How does a binder grip a surface where oily side chains sit among charges and exposed backbone? Nonpolar groups gain by being covered, while polar groups need partners to replace the water they lose. That is the problem posed by this site on a cyclic nucleotide-binding domain-containing protein from Bacteroidota.

The target sequence is: MSAFDVFSSLSLFRQVTHEDLLSLIPRITLDFCTYAPGERIMDEESEPLGLVYLLEGRVLGRHGDSRLYFGPGDLLTFAGLYGRDKRAYIGLEAIEKTRVLVVDAKSLLFLMQQHSAIMATYLGWLSDAADPVRCLHTLSERQHHVDDRP

The starting design, a 93-residue minibinder, is: MRRRPRFRFRLDLEKYDEDSREIIKFVESQIGMIEFFAEYNSAEELRELIEKLKENFREILKEEDLDPEVKEYIKRFIEFIDEVLKEKEEEEE

Co-folded model of the target and the binder:
Amino acid sequence: MSAFDVFSSLSLFRQVTHEDLLSLIPRITLDFCTYAPGERIMDEESEPLGLVYLLEGRVLGRHGDSRLYFGPGDLLTFAGLYGRDKRAYIGLEAIEKTRVLVVDAKSLLFLMQQHSAIMATYLGWLSDAADPVRCLHTLSERQHHVDDRP
Amino acid sequence: MRRRPRFRFRLDLEKYDEDSREIIKFVESQIGMIEFFAEYNSAEELRELIEKLKENFREILKEEDLDPEVKEYIKRFIEFIDEVLKEKEEEEE
Repeated sequence: MSAFDVFSSLSLFRQVTHEDLLSLIPRITLDFCTYAPGERIMDEESEPLGLVYLLEGRVLGRHGDSRLYFGPGDLLTFAGLYGRDKRAYIGLEAIEKTRVLVVDAKSLLFLMQQHSAIMATYLGWLSDAADPVRCLHTLSERQHHVDDRP
Repeated sequence: MRRRPRFRFRLDLEKYDEDSREIIKFVESQIGMIEFFAEYNSAEELRELIEKLKENFREILKEEDLDPEVKEYIKRFIEFIDEVLKEKEEEEE
């Protein structure tokens, strides 16, 4: 499996070809971070690191008494990057040796400007998150993993 | 193999103007990206990426107002990615 295959498996890049990835990746800031078991990735209600994907390992998400579990390929955070408050509500902790990809807000904006499919995907996630009917249904369905979220 | 060259040069961002800081941060992020691609890619795929990176940095090096220390930082980074590719190619021989 090549690194291009890893990127193509991520939901943000699903409609981006290998050729486009080759041209885009060298022009943005990508942070690959590794965490030991038990290490804190992001504090609850802190400023978001960026758009964050879990590449390897397992992550526990917390907000108050609520717990969410994430695995490889999962999108850990995407919202709050461009909002007035710039606040991520979920805290993140590595359960085992974990590797994440962080795309900062500036790089994500660049990607959206360069590739319409990336913009359409991100706008879709924000649109779904802003829908009050979907928010109500998501609360009733949160007994599962986060696979039904972006 | 898991052995690879390490990029040891670091610049103190506080010493540089906004344009320079942006370039320095970009170089810093590319270290992790190269390590990731070297781990997952064949030498040929890594070469493709490295050639694109070098093209980008050569254009940055042509900027007339580029801080000499930042220019040297970029040159050392280019040497580093060439060394990473060389080690990857030797692993596959």

Every structure and binding effect described here is computed, not measured. The binder faces the target with its first two helices, and each variant is built on the current lead, initially the starting design.

## Positions 22, 29, 33 and 45

The first variant combines E22K, S29E, M33F and E45S. The binder's Glu22 forms a salt bridge with the target's Lys106, Ser29 touches target Thr29, Met33 rests on target Ile25 and Phe32, and Glu45 grazes target Ser2 and Phe4. Is this a predicted upgrade?

No, it is a steep downgrade, with no reliable binding pose. Facing lysine with lysine could be costly, as could the added bulk at 29 and 33, but simultaneous mutations leave the blame unassigned.

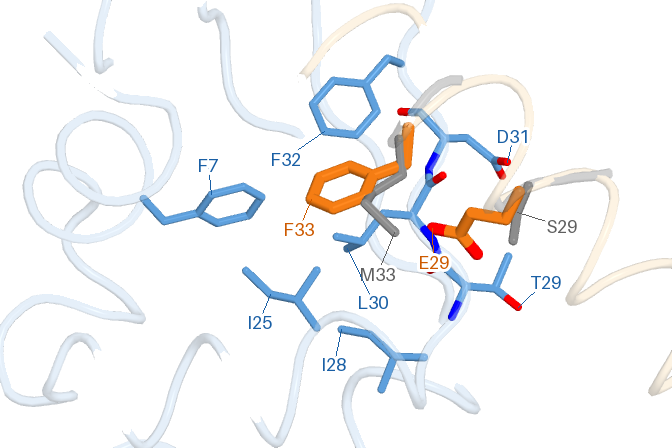
S29E and M33F, overlaid on the earlier pose near target Ile25, Thr29 and Phe32, with old side chains gray, new ones orange and target residues blue. Throughout, dashed lines are the polar contacts of just the one model drawn; a bond that most other predictions lack is treated as absent in the text.

## Aspartate at 49

The binder's Leu49, in the second helix, lies against the target's Leu22 and Pro26. How does predicted affinity change with L49D?

It falls sharply, and the complex cannot be modelled with confidence. A carboxylate probably gives up water here and finds no partner among the hydrocarbons.

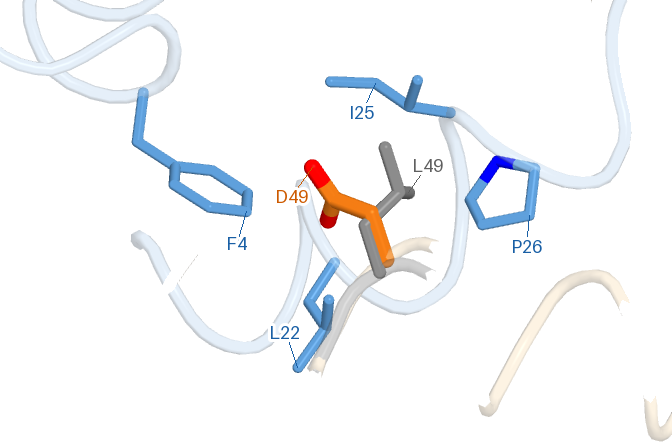
L49D overlaid on the earlier pose, near target Leu22 and Pro26.

## Alanine at 49

L49A replaces the same leucine with a small, uncharged residue. Would it beat the current lead?

Probably not; it is predicted to fall far short, again without a trustworthy pose. So charge is not the whole story: covering the target's Leu22 and Pro26 seems to require a sizeable nonpolar side chain.

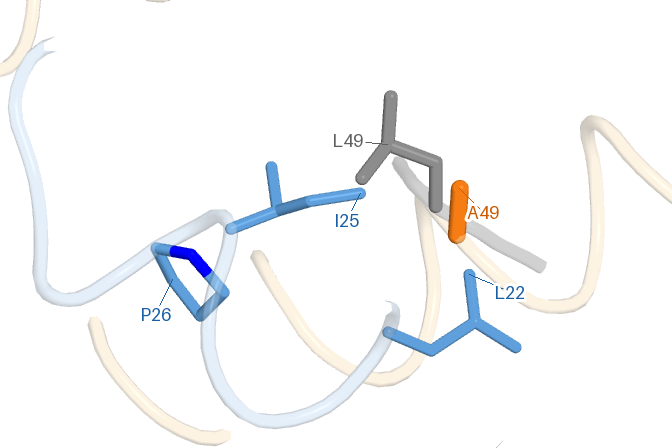
L49A with target Leu22, Ile25 and Pro26.

## Valine at 40

The binder's Tyr40, at the end of the first helix, covers the target's Ser2, Ala3 and Val6 and hydrogen-bonds to its Glu56. Is Y40V predicted to be an improvement?

No, it is a step backward. Valine reaches only Ala3, suggesting that this position needs the ring's length and breadth.

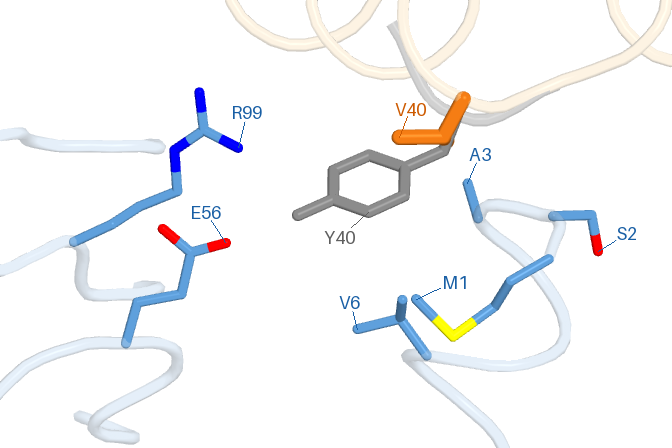
Y40V with target Ser2, Ala3, Val6 and Glu56.

## Tyrosine at 36

The binder's Phe36 nestles among the target's Ala3, Val6, Phe7, Phe32, Leu55 and Arg99. How would a binder carrying F36Y fare?

Likely on par with the current lead, which stays. Tyrosine keeps most of these neighbours but loses Val6 and Phe7, and binder Tyr40 also leaves Val6. Retaining an aromatic ring apparently suffices, and the hydroxyl brings no evident benefit.

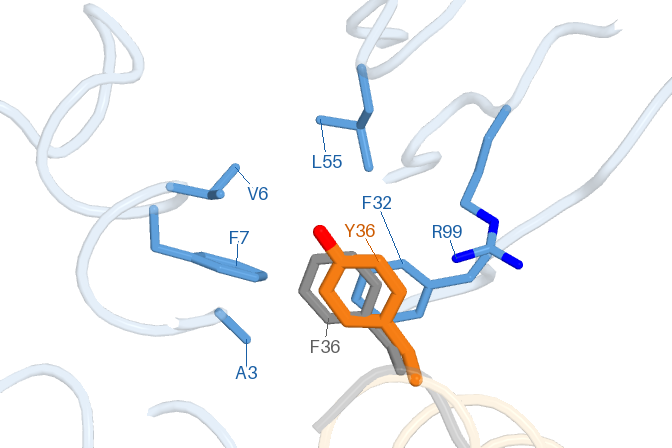
F36Y among target Ala3, Val6, Phe7, Phe32, Leu55 and Arg99.

## Isoleucine at 30

The binder's Gln30 hydrogen-bonds to the backbone of the target's Ile28. What does Q30I do to target engagement?

Engagement is probably much weaker, and no dependable pose emerges. Isoleucine's side chain cannot hydrogen-bond, and its branched shape may fit poorly where a slender amide reaches the backbone.

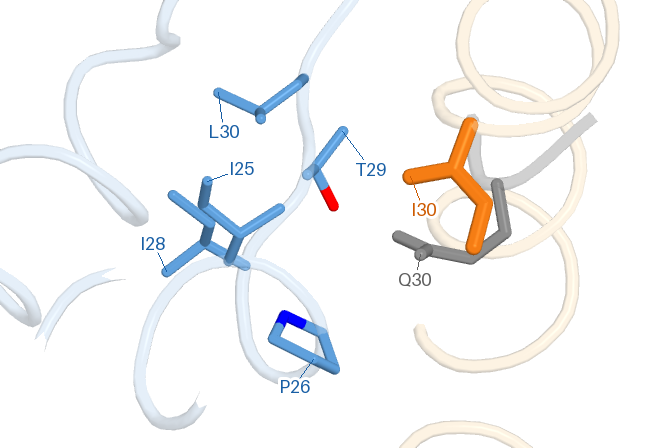
Q30I overlaid on the earlier pose, near target Ile25, Pro26 and Ile28.

## Positions 22, 41, 48 and 52

Consider E22Q, N41Q, E48D and K52H together. Binder Glu22 pairs with target Lys106, and Asn41, just beyond the first helix, touches target Ser2 and Ala3 and bonds to the Ala3 backbone. Binder Glu48 and Lys52 lean on target Leu22, with Lys52 also reaching Pro26. Is this a predicted upgrade?

No, it is a large downgrade that leaves the pose uncertain. Each swap looks mild, but together they remove a charge pair and alter side-chain reach. Which matters most is unresolved.

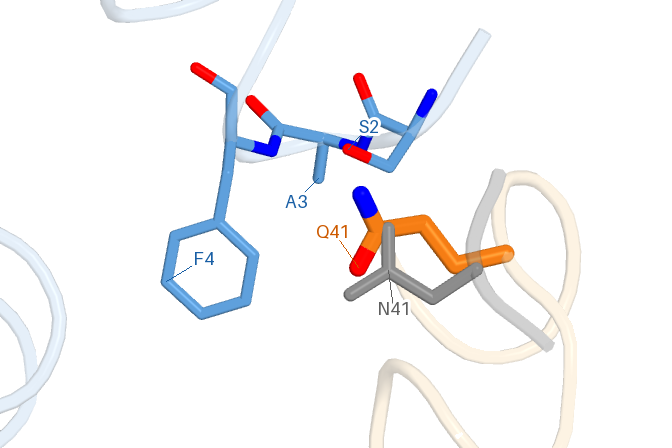
N41Q overlaid on the earlier pose, beside target Ser2, Ala3 and Phe4.

## Proline at 37

The binder's Phe37 sits against the target's Ala3, Phe4, Phe7 and Ile25. What happens to predicted affinity with F37P?

It plunges, and no credible complex forms in the model. Proline removes the aromatic surface and lacks the backbone NH a helix needs, so packing and helix shape may both suffer.

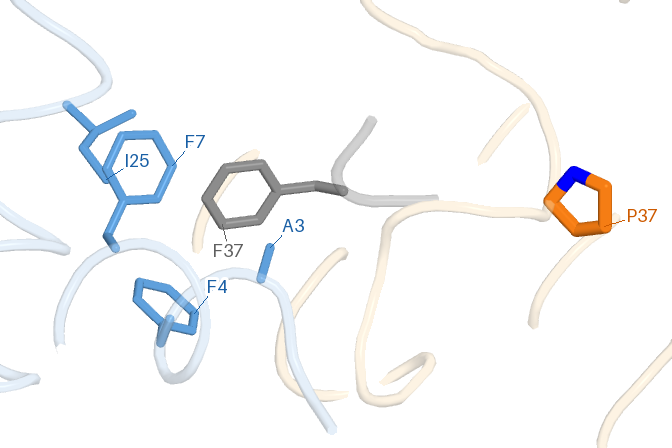
F37P overlaid on the earlier pose, among target Ala3, Phe4, Phe7 and Ile25.

## Positions 5, 19, 33 and 40

Now take P5V, D19L, M33V and Y40V. Binder Pro5 and Asp19 have no lasting target contacts, Met33 meets target Ile25 and Phe32, and Tyr40 covers the target's N-terminal end. Would this variant beat the current lead?

Probably not; it is expected to trail badly, with no settled pose. Y40V is unfavorable alone, and the larger loss here suggests that something among the other mutations adds to it.

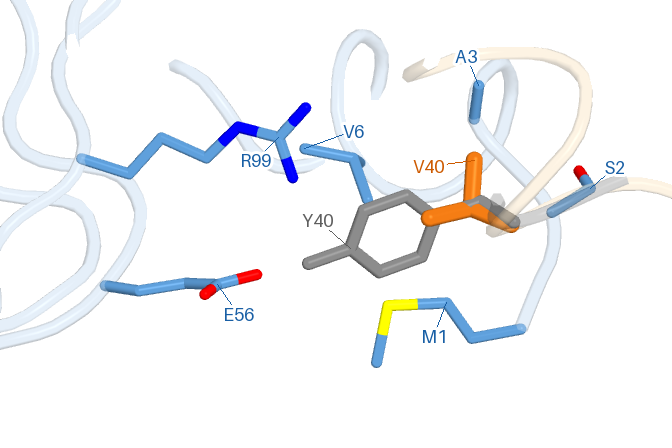
Y40V overlaid on the earlier pose, near target Ser2, Ala3, Val6 and Glu56.

## Positions 26 and 49

The binder's Phe26 rests on the target's Arg27 and Ile28, and Leu49 on its Leu22 and Pro26. Is F26M with L49S predicted to be an improvement?

No, it is a long step backward, without a convincing pose. Serine fits the pattern of aspartate and alanine at 49, so we learn little about methionine at 26.

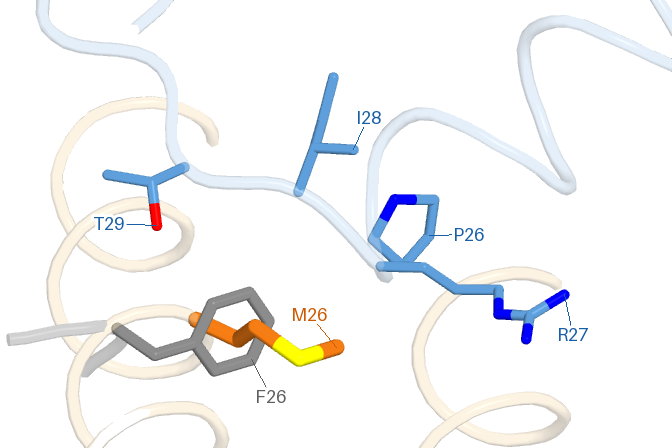
F26M with target Pro26, Arg27, Ile28 and Thr29.

## Leucine at 3

Arg3, in the binder's opening loop, makes no sustained contact with the target. How would a binder carrying R3L fare?

Likely better, and it becomes the current lead. Leu3 stays off the target too. Binder Glu45 gains target Phe4, while Phe37 loses target Ile25 and Leu49 loses target Leu22. These shifts do not explain the gain.

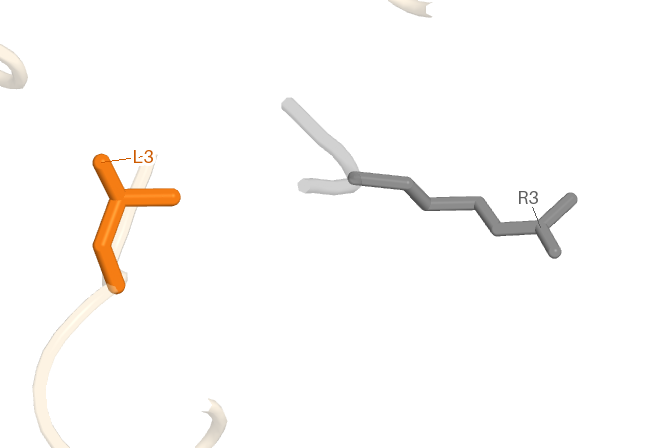
R3L, with the old binder overlaid on the new pose and no target residue near enough to draw.

## Aspartates at 22 and 40

In the current lead, Glu22 pairs with the target's Lys106, and Tyr40 lies over its Met1, Ser2, Ala3 and Val6. What do E22D and Y40D do to engagement?

Engagement is probably weaker. Asp22 keeps the salt bridge, but Asp40 only brushes Met1 and Ser2, and binder Glu45 leaves target Phe4. As with valine, the missing ring at 40 is the likelier cause.

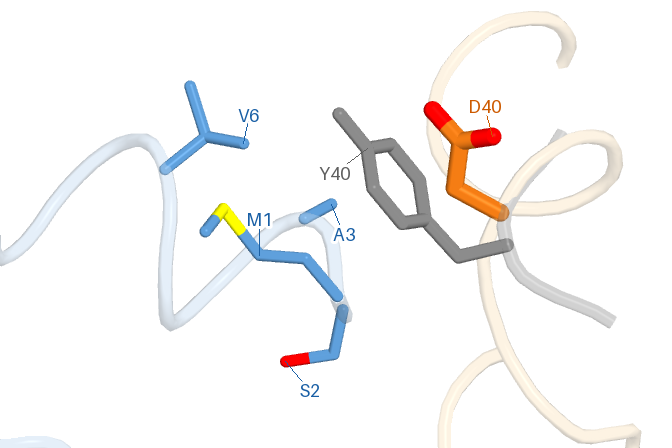
Y40D with target Met1, Ser2, Ala3 and Val6.

## Histidines at 26 and 56

Binder Phe26 lies on target Arg27 and Ile28, while Asn56, in the second helix, skims target Pro26. Is F26H with N56H a predicted upgrade?

Yes, and both mutations carry forward. His26 keeps the old contacts and adds hydrogen bonds to the target's Thr29 and the backbone of its Pro26 and Ile28. His56 touches Pro26 and Arg27 and also bonds to the Pro26 backbone. Binder Ser29 and Gln30 gain backbone bonds to target Leu30 and Ile25, respectively, though Phe37 and Tyr40 shed some packing.

Polar rings plausibly suit this loop because they both cover it and satisfy its exposed backbone. Neither histidine can be credited alone.

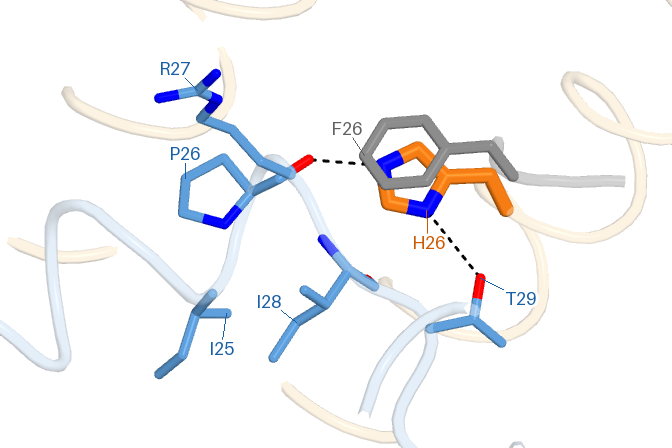
F26H beside target Pro26, Arg27, Ile28 and Thr29.

## Tryptophan at 30

Binder Gln30 now bonds to the backbone of both Ile25 and Ile28 on the target. How does predicted affinity respond to Q30W?

It falls steeply. Tryptophan keeps the Ile28 bond and presses against Ile25 and Pro26, but loses the Ile25 bond. Binder Met33 slips off target Ile25 and Phe36 off target Phe7 and Arg99, although Phe37 regains Phe7. With isoleucine also disfavored, this spot seems to need a side chain that is both slim and polar.

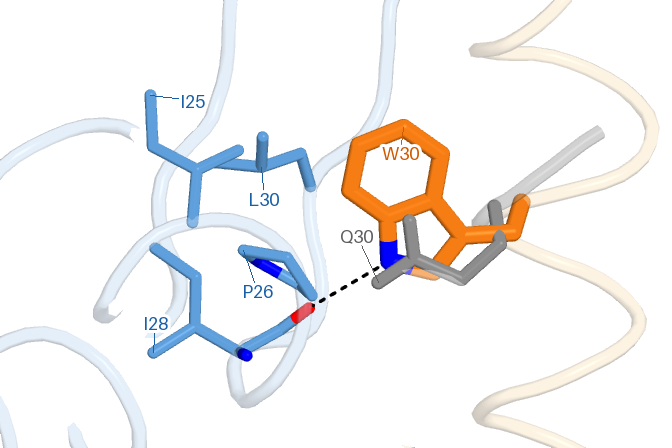
Q30W with target Ile25, Pro26, Ile28 and Leu30.

## Positions 33 and 45

Binder Met33 now touches target Phe7, Ile25, Leu30 and Phe32, while Glu45 has no persistent contact. Would M33V with E45D beat the current lead?

Most likely, yes, and it takes over. Val33 retains only Leu30, and Asp45 meets target Phe4. Binder Tyr40 recovers target Val6, while Leu49 loses target Ile25. A compact residue at 33 may let the helix settle differently, but the contacts offer no clear explanation.

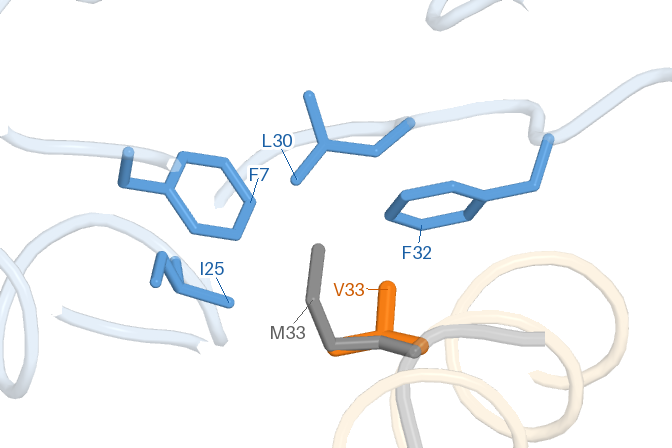
M33V with target Phe7, Ile25, Leu30 and Phe32.

## Positions 5 and 45

Binder Pro5 has no steady target partner, and Asp45 touches target Phe4. Is P5V with D45E predicted to be an improvement?

No, the two are roughly equal, so the current lead stays. Val5 remains uninvolved, Glu45 touches target Ser2 and Phe4, and Leu49 regains target Ile25. Either acid seems acceptable at 45, hinting that M33V matters more in the previous gain.

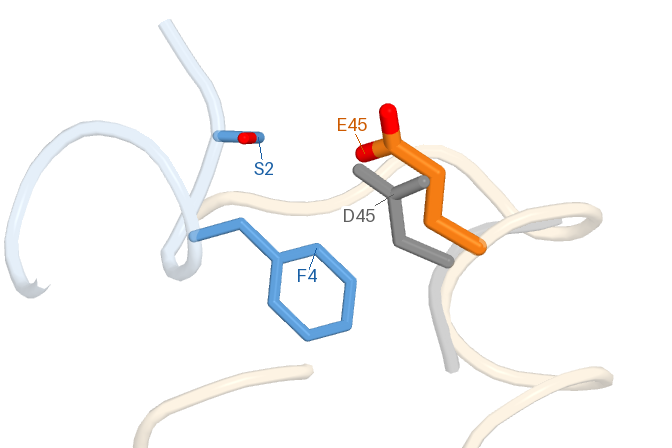
D45E beside target Ser2 and Phe4.

## Leucine at 60

Ile60, in the binder's second helix, has no stable target contact. How would a binder carrying I60L fare?

Likely on par, and the mutation is not kept. Leucine makes no steady contact either, so a similar side chain probably leaves the interface undisturbed.

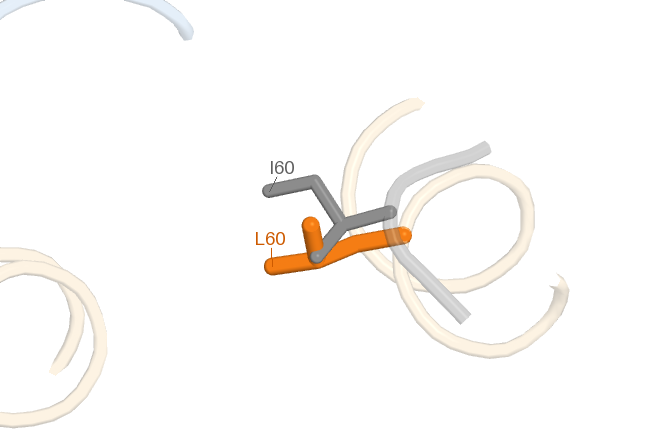
I60L, with no target residue near enough to draw.

## Positions 16, 45, 53 and 77

This variant combines Y16F, D45E, L53Q and F77V. Binder Tyr16, in a loop, and Phe77, in the third helix, do not hold the target; Asp45 touches target Phe4 and Leu53 target Pro26. What happens to engagement?

It is probably stronger, and all four mutations are kept. Gln53 still meets Pro26, while residues 16, 45 and 77 make no lasting contact. Binder Glu59 gains a salt bridge to target Arg27, Val33 reaches target Ile25, and Lys52 reaches Pro26. Ser29 and Glu48 lose hydrogen bonds, and His56 stops resting on Pro26. The new charge pair may help, but no single mutation can claim the gain.

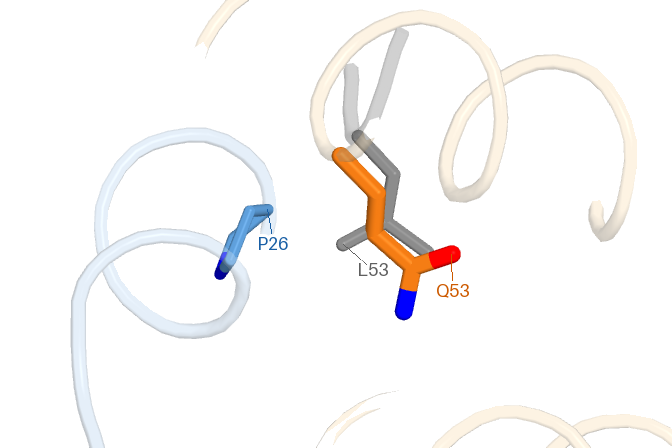
L53Q beside target Pro26.

## What this target wants

That last variant is the best overall, predicted to bind far better than the start and with a confidently modelled interface. It carries R3L, Y16F, F26H, M33V, L53Q, N56H and F77V.

Its sequence is: MRLRPRFRFRLDLEKFDEDSREIIKHVESQIGVIEFFAEYNSAEELRELIEKQKEHFREILKEEDLDPEVKEYIKRVIEFIDEVLKEKEEEEE

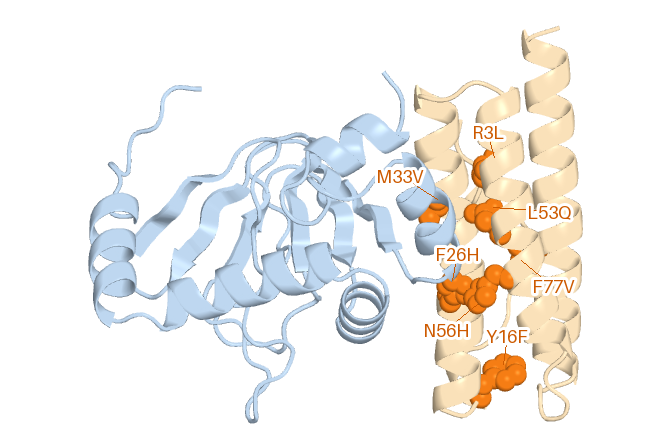
The final complex, with the target pale blue, the binder pale orange and side chains that differ from the start as orange spheres.

The predictions favor aromatic rings at binder positions 36, 37 and 40, covering the nonpolar patch around the target's Ala3, Phe4, Val6 and Phe7. Tyrosine also serves at 36, and compact valine fits at 33. They favor leucine at 49, against the target's Leu22.

Along the target's stretch from Ile25 to Thr29, they favor polar partners: glutamine at 30 and histidine at 26 bonding to backbone, with histidine at 56 alongside. At the rim, the best model pairs binder glutamates 22, 39 and 59 with target Lys106, Arg99 and Arg27, respectively, though none is tested alone.

They disfavor small or charged replacements at 40 and 49, branched or bulky ones at 30, and proline at 37.